# A helical minibinder against an arsenate reductase-like protein

Our story begins at a cysteine, set in a loop just before a helix on a surface rich in lysine, arginine and serine. It belongs to our target, the arsenate reductase-like protein of Leadbetterella byssophila.

Here is the target: MDTVKIYGIPNCDTVKKAITYLKDNQVPYIFHNFKTDGISPEKLKEWFETFGFNKVVNKSSSTYRALEDKSLVETPESAIKILQATPSMIKRPILENGNNKRIGFKKEEYDELFLK

And here is the starting binder, 94 residues long: DEEFRDLVRLLRRRFLSERELRRAVRLLREMRVSEEQAEAGIDVFDDVDAEYGADNPEAGYRDFVEFLRDEFGDSAFRRELVELLREGYERRRR

The predicted pose of the binder on its target:
């Protein structure tokens, strides 16, 4: 059961949909709650490389819109501290199944991983 | 199409009656909301949920209206959608 990890904030509708998918398809998973568990700079850098920086930083969020200094999230180096402090700016959920990684919840993408 | 349907379901749950929803769907189609734009709209509510721990109708309305203004030009369709959403959140405040 150990290989599926899902990252996010549990109150969010999109994260709930992903968790419901995993439960409905009997996929064991470990949930990583950004707010209570934090997130390492190393994991963030991995996701920047995997998905692209602009995909990982949730610029549609009200938290991003409220930033007084948006230059803080223009580069990976400057963004890490902000994302750690304000995890709602991390696009979510992120799912890891070994080397297979997905960002956001799209049922078709999860079907590719978990159904034949 | 999946993101558009998810946005529509979310607006129904948070603001709109079924009759208002049919009108909102037509308005969203007239505004030519793309899948990427629908996903971005859903992200607004995920952020509100994370910040407040639960659905907050006033913050949801405020932030989604700001999103619509940033993403779409001024039009009668956008103004009408904003008004439908305002009526919905005001009902929930009672």
């Amino acid at each position: 059961m150990d290989t599926v990890k899902i990252y996010g904030i549990p109150n969010c509708d999109t994260v709930k949909k992903a968790i419901t998918y995993l439960k409905d398809n009997q996929v064991p998973y470990i949930f990583h709650n950004f707010k209570t568990d934090g997130i390492s700079p190393e994991k963030l850098k991995e996701w920047f490389e995997t998905f692209g920086f602009n995909k990982v930083v949730n610029k549609s969020s009200s938290t991003y819109r409220a930033l007084e200094d948006k230059s803080l999230v223009e580069t990976p180096e400057s963004a890490i501290k902000i994302l750690q402090a304000t995890p709602s700016m991390i696009k979510r959920p992120i799912l890891e199944n070994g080397n297979n990684k997905r960002i956001g919840f799209k049922k078709e993408e999860y079907d590719e991983l978990f159904l034949k | 199409d999946e993101e558009f349907r998810d946005l529509v379901r979310l607006l129904r749950r948070r603001f709109l009656s079924e009759r208002e929803l049919r009108r909102a769907v037509r308005l969203l189609r007239e505004m030519r909301v793309s899948e990427e734009q629908a996903e971005a709209g859903i992200d607004v509510f995920d952020d509100v949920d994370a910040e407040y721990g639960a659905d907050n109708p006033e913050a949801g309305y405020r932030d989604f209206v700001e999103f619509l203004r940033d993403e779409f030009g001024d039009s009668a369709f956008r103004r009408e959608l904003v008004e439908l959403l305002r009526e919905g959140y005001e009902r929930r405040r009672r």

Every structure and outcome that follows was computed, and none was measured.

In the starting model, the binder's third helix laid a row of acidic side chains across the site, with Asp46 against that cysteine, target Cys12. Helix 1 reached target Asp13 and Lys17, and helix 4 reached target Ser62 and Arg65. Each candidate was made from, and compared with, the best design so far, which we will call the current lead. Edits always refer to the binder.

## p.Asp43Ile

The first candidate, p.Asp43Ile, came out behind in the prediction. Asp43, on helix 3, had formed a salt bridge with target Lys91, and with isoleucine the binder could not be placed reliably. A hydrocarbon side chain offers lysine no countercharge, which may explain the setback.

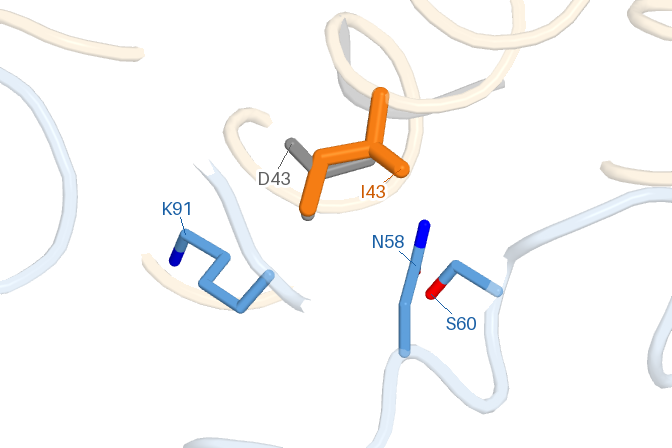
The p.Asp43Ile edit near target Asn58, Ser60 and Lys91, with the old side chain gray, the new one orange and target residues blue. Dashes in these pictures mark polar contacts in a single prediction; a bond that most other predictions lack is treated as absent in the text.

## p.Glu3Tyr and p.Val44Gln

With p.Glu3Tyr and p.Val44Gln together, the modelled interface improved. On helix 1, Tyr3 rested against target Lys106, which glutamate had only grazed. On helix 3, Gln44 hydrogen-bonded to target Arg65 and the Ser62 backbone, as valine's side chain could not.

Elsewhere, binder Glu51 gained a hydrogen bond to target Ser88, while binder Glu39 lost its salt bridge to target Lys106. We cannot divide the credit between the edits, and both passed into the current lead.

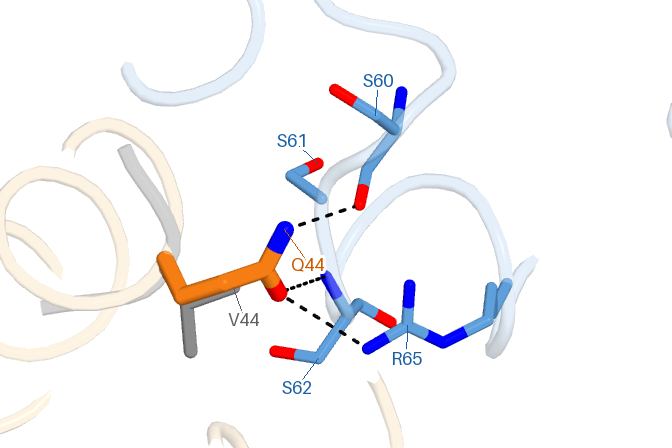
The p.Val44Gln edit beside target Ser60, Ser61, Ser62 and Arg65.

## p.Asp47Leu and p.Asp70Gln

Combining p.Asp47Leu with p.Asp70Gln was predicted to be deleterious. Asp47, on helix 3, had hydrogen-bonded to target Ser62, Thr63 and Ser88; leucine kept only the packing against target Ser61. On helix 4, Gln70 still touched target Arg65, but without the salt bridge. Either loss of polar pairing could have been responsible, and neither edit was kept.

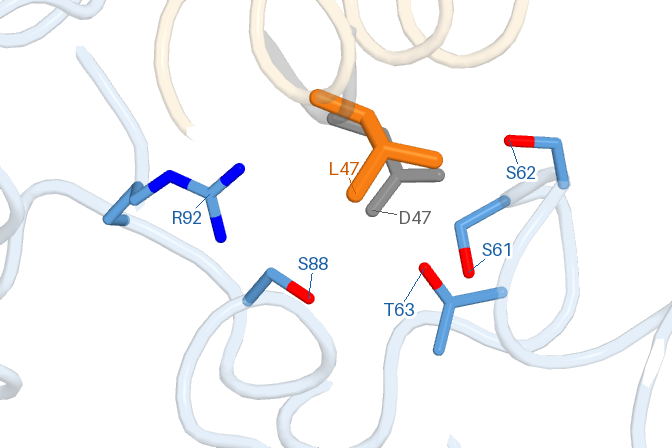
The p.Asp47Leu edit among target Ser61, Ser62, Thr63, Ser88 and Arg92.

## p.Glu39Tyr and p.Asp43Glu

The candidate carrying p.Glu39Tyr and p.Asp43Glu came out far behind in the prediction. Both original helix 3 residues had formed salt bridges with target Lys91, and no dependable arrangement emerged after editing. Tyrosine removed one charge and glutamate lengthened the reach of the other, so charge, geometry or both may have mattered.

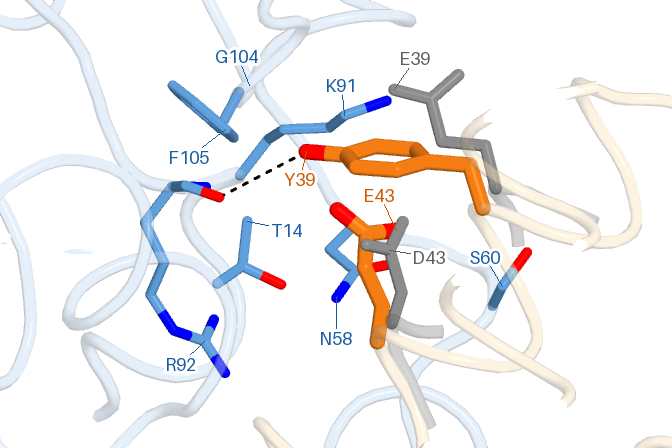
The p.Glu39Tyr and p.Asp43Glu edits, with target residues including Lys91, Arg92 and Phe105.

## p.Asp46Gly

Under p.Asp46Gly, the modelled interface deteriorated sharply. Asp46 had packed against target Cys12 and hydrogen-bonded to the target's Thr14 side chain and the backbone of Asp13 and Thr14. A carboxylate suits the exposed backbone amides at the start of a helix. Glycine, which left the binder's position uncertain, probably removed that anchor and may also have loosened helix 3.

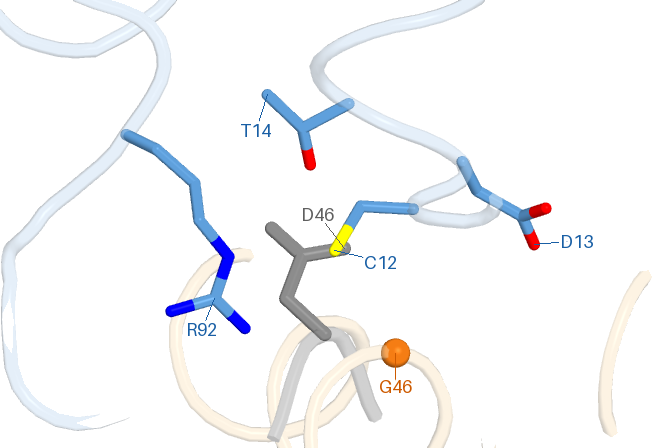
The p.Asp46Gly edit beside target Cys12, Asp13, Thr14 and Arg92.

## p.Ala54Ser and p.Phe67Val

Next came p.Ala54Ser with p.Phe67Val, predicted to be strongly deleterious. Ala54, in a loop, had only brushed target Asn11 and Lys16, and Phe67, on helix 4, had scarcely met target Ser60 and Arg65. Such faint contacts do not explain why the model no longer settled on a complex.

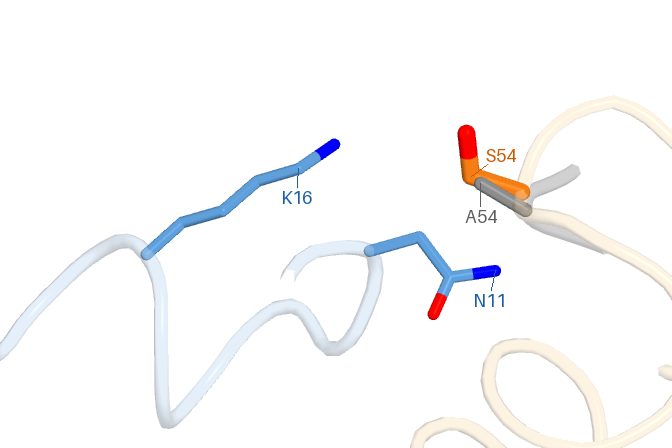
The p.Ala54Ser edit near target Asn11 and Lys16.

## p.Asp63Trp

The single edit p.Asp63Trp fell far behind the current lead in the prediction. Asp63, on helix 4, had lain against target Ser62 and hydrogen-bonded to it. Tryptophan gave no trustworthy placement, perhaps because a bulky ring fitted poorly where a small acceptor had met the serine.

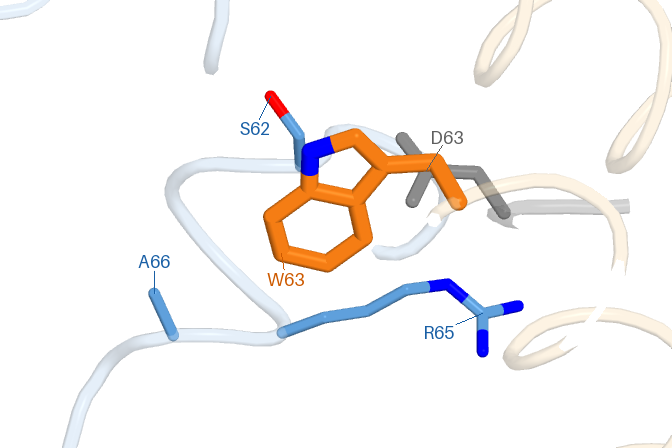
The p.Asp63Trp edit facing target Ser62, Arg65 and Ala66.

## p.Phe67Gln

With p.Phe67Gln alone, the modelled interface deteriorated greatly. The docking became uncertain, although phenylalanine had only skimmed target Ser60 and Arg65. Taken with the earlier valine candidate, this suggests that the ring supported the binder's own helical packing, though the interface contacts cannot establish that.

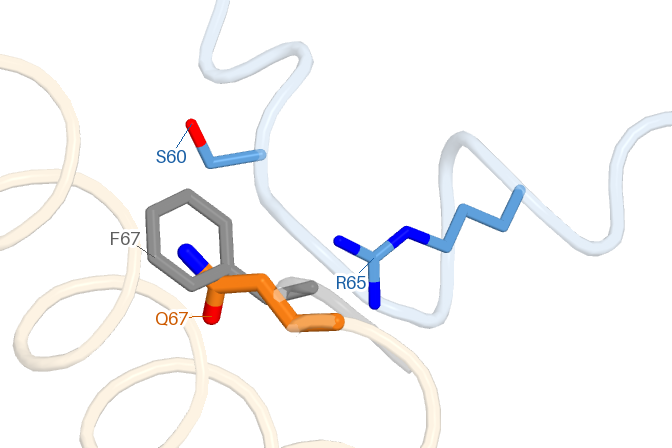
The p.Phe67Gln edit near target Ser60 and Arg65.

## p.Arg13His and p.Asp63Thr

Together, p.Arg13His and p.Asp63Thr were predicted to be highly deleterious. Binder Arg13, on helix 1, had formed a salt bridge with target Asp13, and binder Asp63 a hydrogen bond with target Ser62. No reliable complex remained to inspect, so neither edit could be singled out.

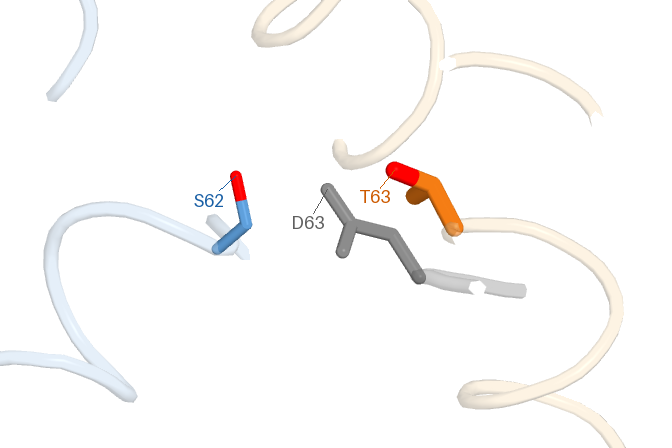
The p.Asp63Thr edit beside target Ser62.

## p.Ile42Leu and p.Asp70Lys

The prediction put p.Ile42Leu with p.Asp70Lys far behind. Ile42, on helix 3, had hardly touched target Thr14, whereas Asp70 had paired with target Arg65. The edited binder found no convincing position. Lysine might have repelled the arginine, but altered packing around binder position 42 could also have contributed.

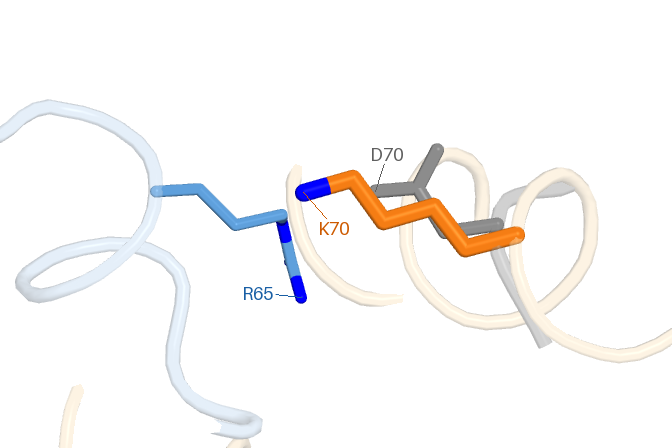
The p.Asp70Lys edit near target Arg65, with the variant laid onto the earlier design's pose.

## p.Arg14His and p.Asp43Tyr

For p.Arg14His with p.Asp43Tyr, the modelled interface deteriorated severely. Arg14, on helix 1, had made no lasting target contact, while Asp43 had packed and paired with target Lys91. The new complex was poorly defined. Losing that salt bridge is a plausible cause, although a role for Arg14 within the binder cannot be excluded.

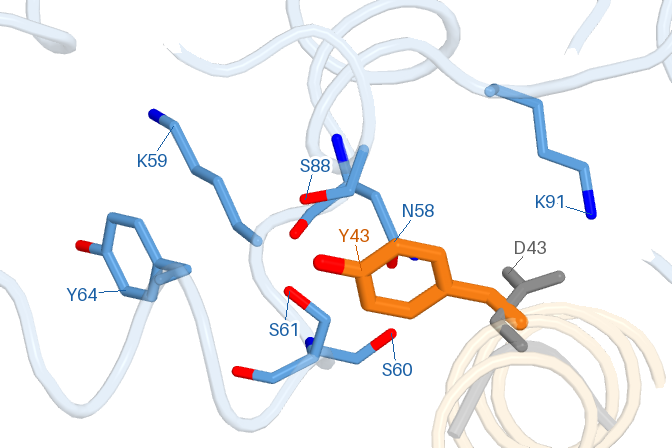
The p.Asp43Tyr edit overlaid on the earlier design's pose, with target residues including Asn58, Ser60, Tyr64 and Lys91.

## p.Arg13Tyr

On its own, p.Arg13Tyr came out far behind in the prediction. Arginine's salt bridge to target Asp13 gave way to a complex that could not be modelled with confidence. That did not show the bridge was needed, since the aromatic ring itself may have been the difficulty.

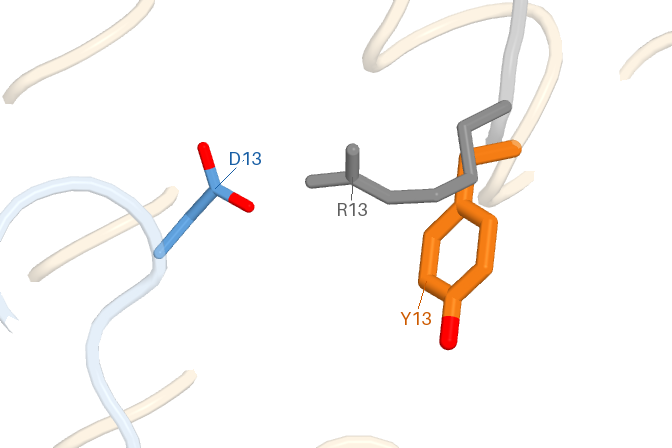
The p.Arg13Tyr edit opposite target Asp13.

## p.Glu2Gln

The edit p.Glu2Gln was predicted to be beneficial, and it joined the current lead. Glu2, on helix 1, had hydrogen-bonded to the backbone of target Lys107, but sat close to the like charge of target Glu108. Glutamine kept that bond and added one to the backbone of target Phe105. A neutral amide of similar size plausibly eased the repulsion while supplying a hydrogen-bond donor.

Farther away, binder Asp47 gained a salt bridge to target Arg92 and lost its hydrogen bond to target Ser88.

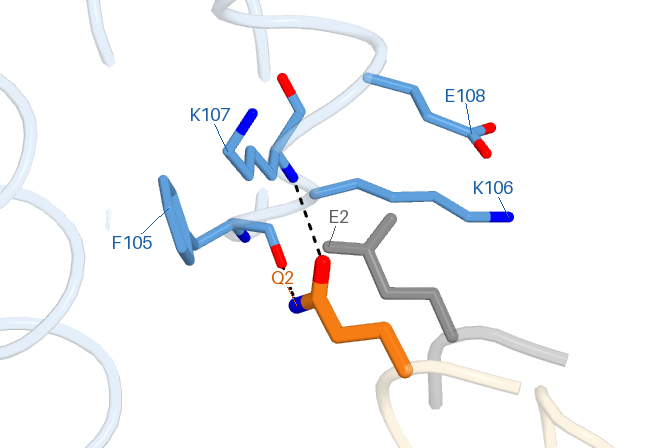
The p.Glu2Gln edit alongside target Phe105, Lys106, Lys107 and Glu108.

## p.Tyr3Glu and p.Ala40Lys

When p.Tyr3Glu accompanied p.Ala40Lys, the modelled interface deteriorated steeply. Tyr3 had by now been hydrogen-bonding to the backbone of target Phe105, and Ala40, on helix 3, had just reached target Ser60. No clear binding mode survived. Losing tyrosine or bringing a long cation toward a basic surface could each have done harm.

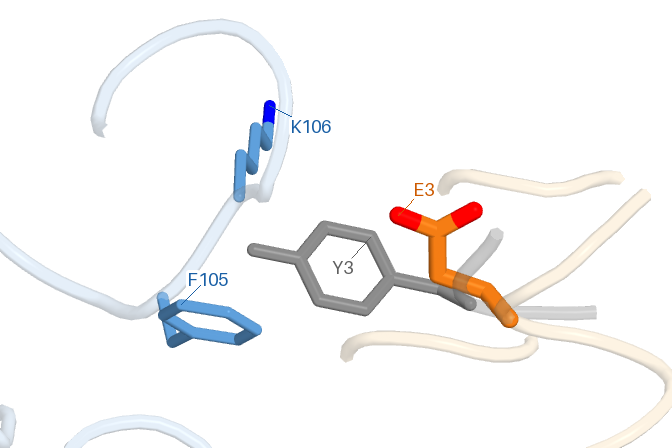
The p.Tyr3Glu edit beside target Phe105 and Lys106.

## p.Glu39Lys and p.Asp63Tyr

A candidate with p.Glu39Lys and p.Asp63Tyr was predicted to be strongly deleterious. Glu39 had paired with target Lys91, and the backbone of Asp63 had hydrogen-bonded to target Arg65. With the new placement unresolved, we can only suspect charge repulsion at the first position, excess bulk at the second, or both.

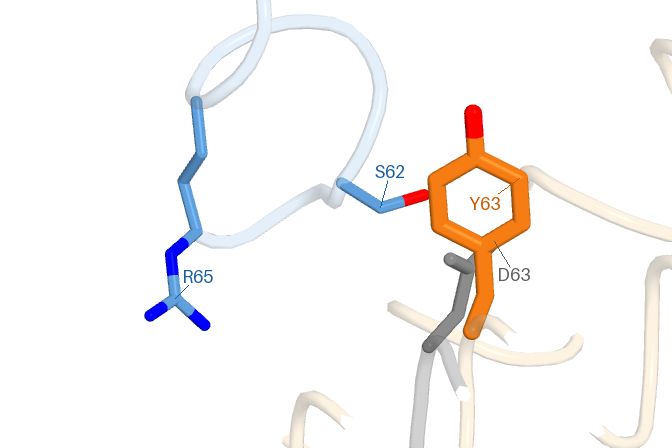
The p.Asp63Tyr edit near target Ser62 and Arg65.

## p.Asp46Asn and p.Phe67Leu

The pair p.Asp46Asn and p.Phe67Leu landed far behind in the prediction. Asp46 had held the backbone of target Asp13 and Thr14, while Phe67 had lightly touched target Arg65. Both edits looked conservative, yet no credible docking resulted. Asparagine lacks the charge and leucine the aromatic ring, and either difference might have sufficed.

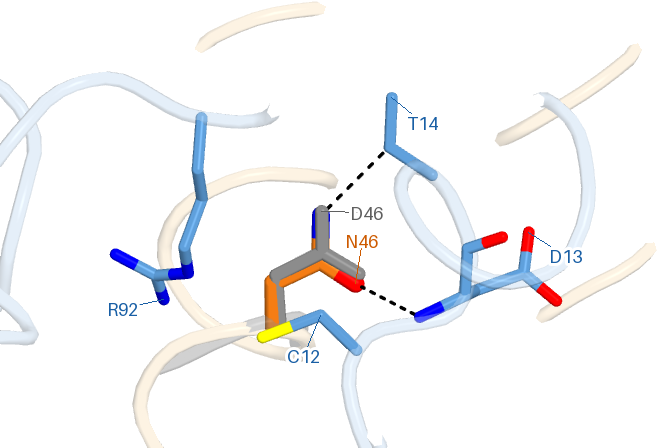
The p.Asp46Asn edit beside target Cys12, Asp13, Thr14 and Arg92.

## p.Arg13Glu

With p.Arg13Glu, the modelled interface improved, and this candidate became the current lead. The salt bridge to target Asp13 was replaced by two negative charges close together. Meanwhile, binder Leu10 came to rest against that aspartate, and binder Tyr3 lost its hydrogen bond to target Phe105.

These contacts do not readily explain the gain, though a more negative binder may have suited the largely basic site. Evidently the bridge was dispensable in the model, so its loss alone cannot account for the histidine and tyrosine candidates.

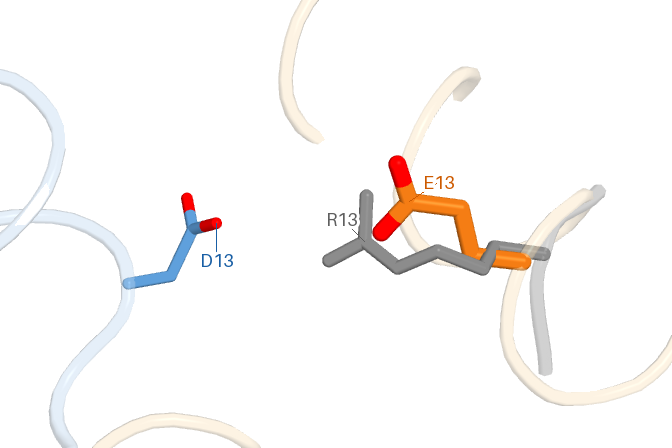
The p.Arg13Glu edit opposite target Asp13.

## p.Asp70Glu

The edit p.Asp70Glu was predicted to be roughly neutral, leaving the current lead unchanged. By this stage Asp70 made only glancing contact with target Arg65. The longer glutamate packed against it and restored a salt bridge, perhaps with too little benefit to outweigh the cost of ordering a flexible side chain.

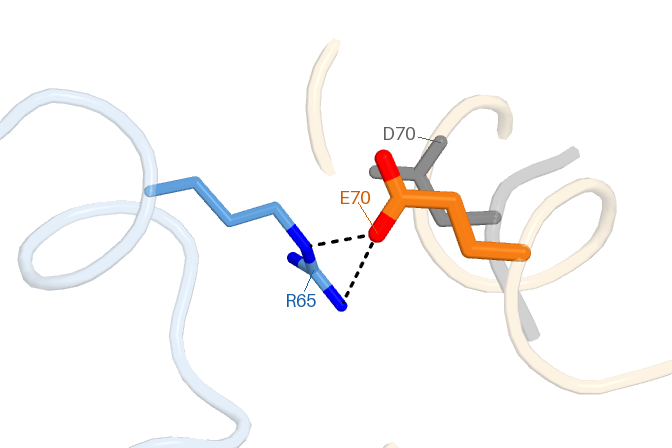
The p.Asp70Glu edit facing target Arg65.

## p.Tyr3Trp and p.Glu51Gln

Pairing p.Tyr3Trp with p.Glu51Gln left the candidate far behind in the prediction. Trp3 leaned on target Lys106, which tyrosine had only brushed in the current lead, and position 51 on helix 3 switched its hydrogen bond from target Ser88 to Thr63. Although some contacts appeared elsewhere, binder Gln2 lost its hold on target Phe105, Lys106 and Lys107. The larger ring may have displaced its neighbour, but the edits were not tested separately.

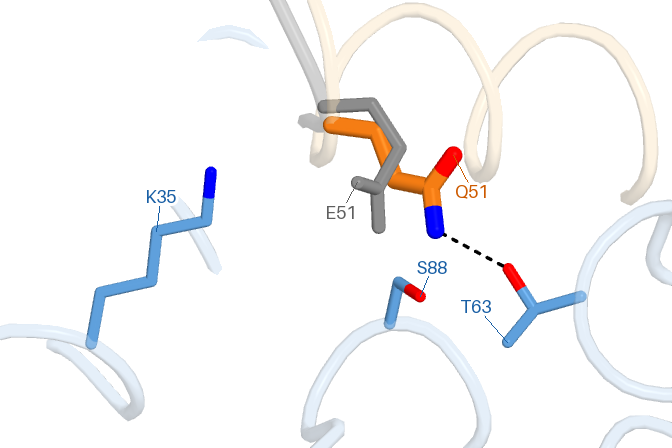
The p.Glu51Gln edit among target Lys35, Thr63 and Ser88.

## What this target wants from a binder

The best design carried p.Glu2Gln, p.Glu3Tyr, p.Arg13Glu and p.Val44Gln. It came out far ahead of the start in the prediction, with a confidently modelled interface.

Here is its sequence: DQYFRDLVRLLRERFLSERELRRAVRLLREMRVSEEQAEAGIDQFDDVDAEYGADNPEAGYRDFVEFLRDEFGDSAFRRELVELLREGYERRRR

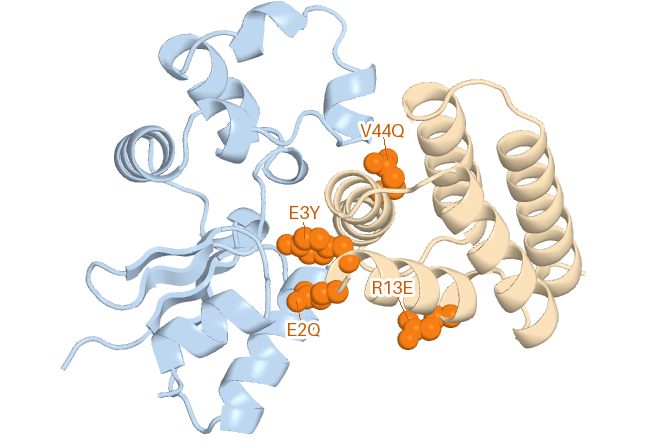
The whole final complex, with the target pale blue, the binder pale orange and side chains that differ from the start as orange spheres.

The predictions favored an acidic, polar helix 3 at the centre of the interface. That meant aspartate at binder position 46 for the backbone beside target Cys12, aspartate at 47 for the target's serine-rich stretch and Arg92, and binder Glu39 and Asp43 for target Lys91. Single edits supported positions 43 and 46, whereas the case for 39 and 47 rested on paired edits.

Around that centre, they favored glutamine at binder position 2, bonding to the target backbone without a charge near target Glu108. Binder Tyr3 and Gln44 were favored as a pair, and glutamate was preferred at 13 for reasons the contacts left open. On helix 4, the models preferred a small acidic residue at 63 and phenylalanine at 67, and accepted either acid at 70.

They argued against stripping the central carboxylates, placing aromatic bulk at binder positions 13 or 63 and, less certainly, adding lysines opposite this basic site. Nor was a residue safe to replace just because it hardly met the target. What the predictions favored was an intact acidic centre, with neutral hydrogen-bonding side chains reaching the target's exposed backbone.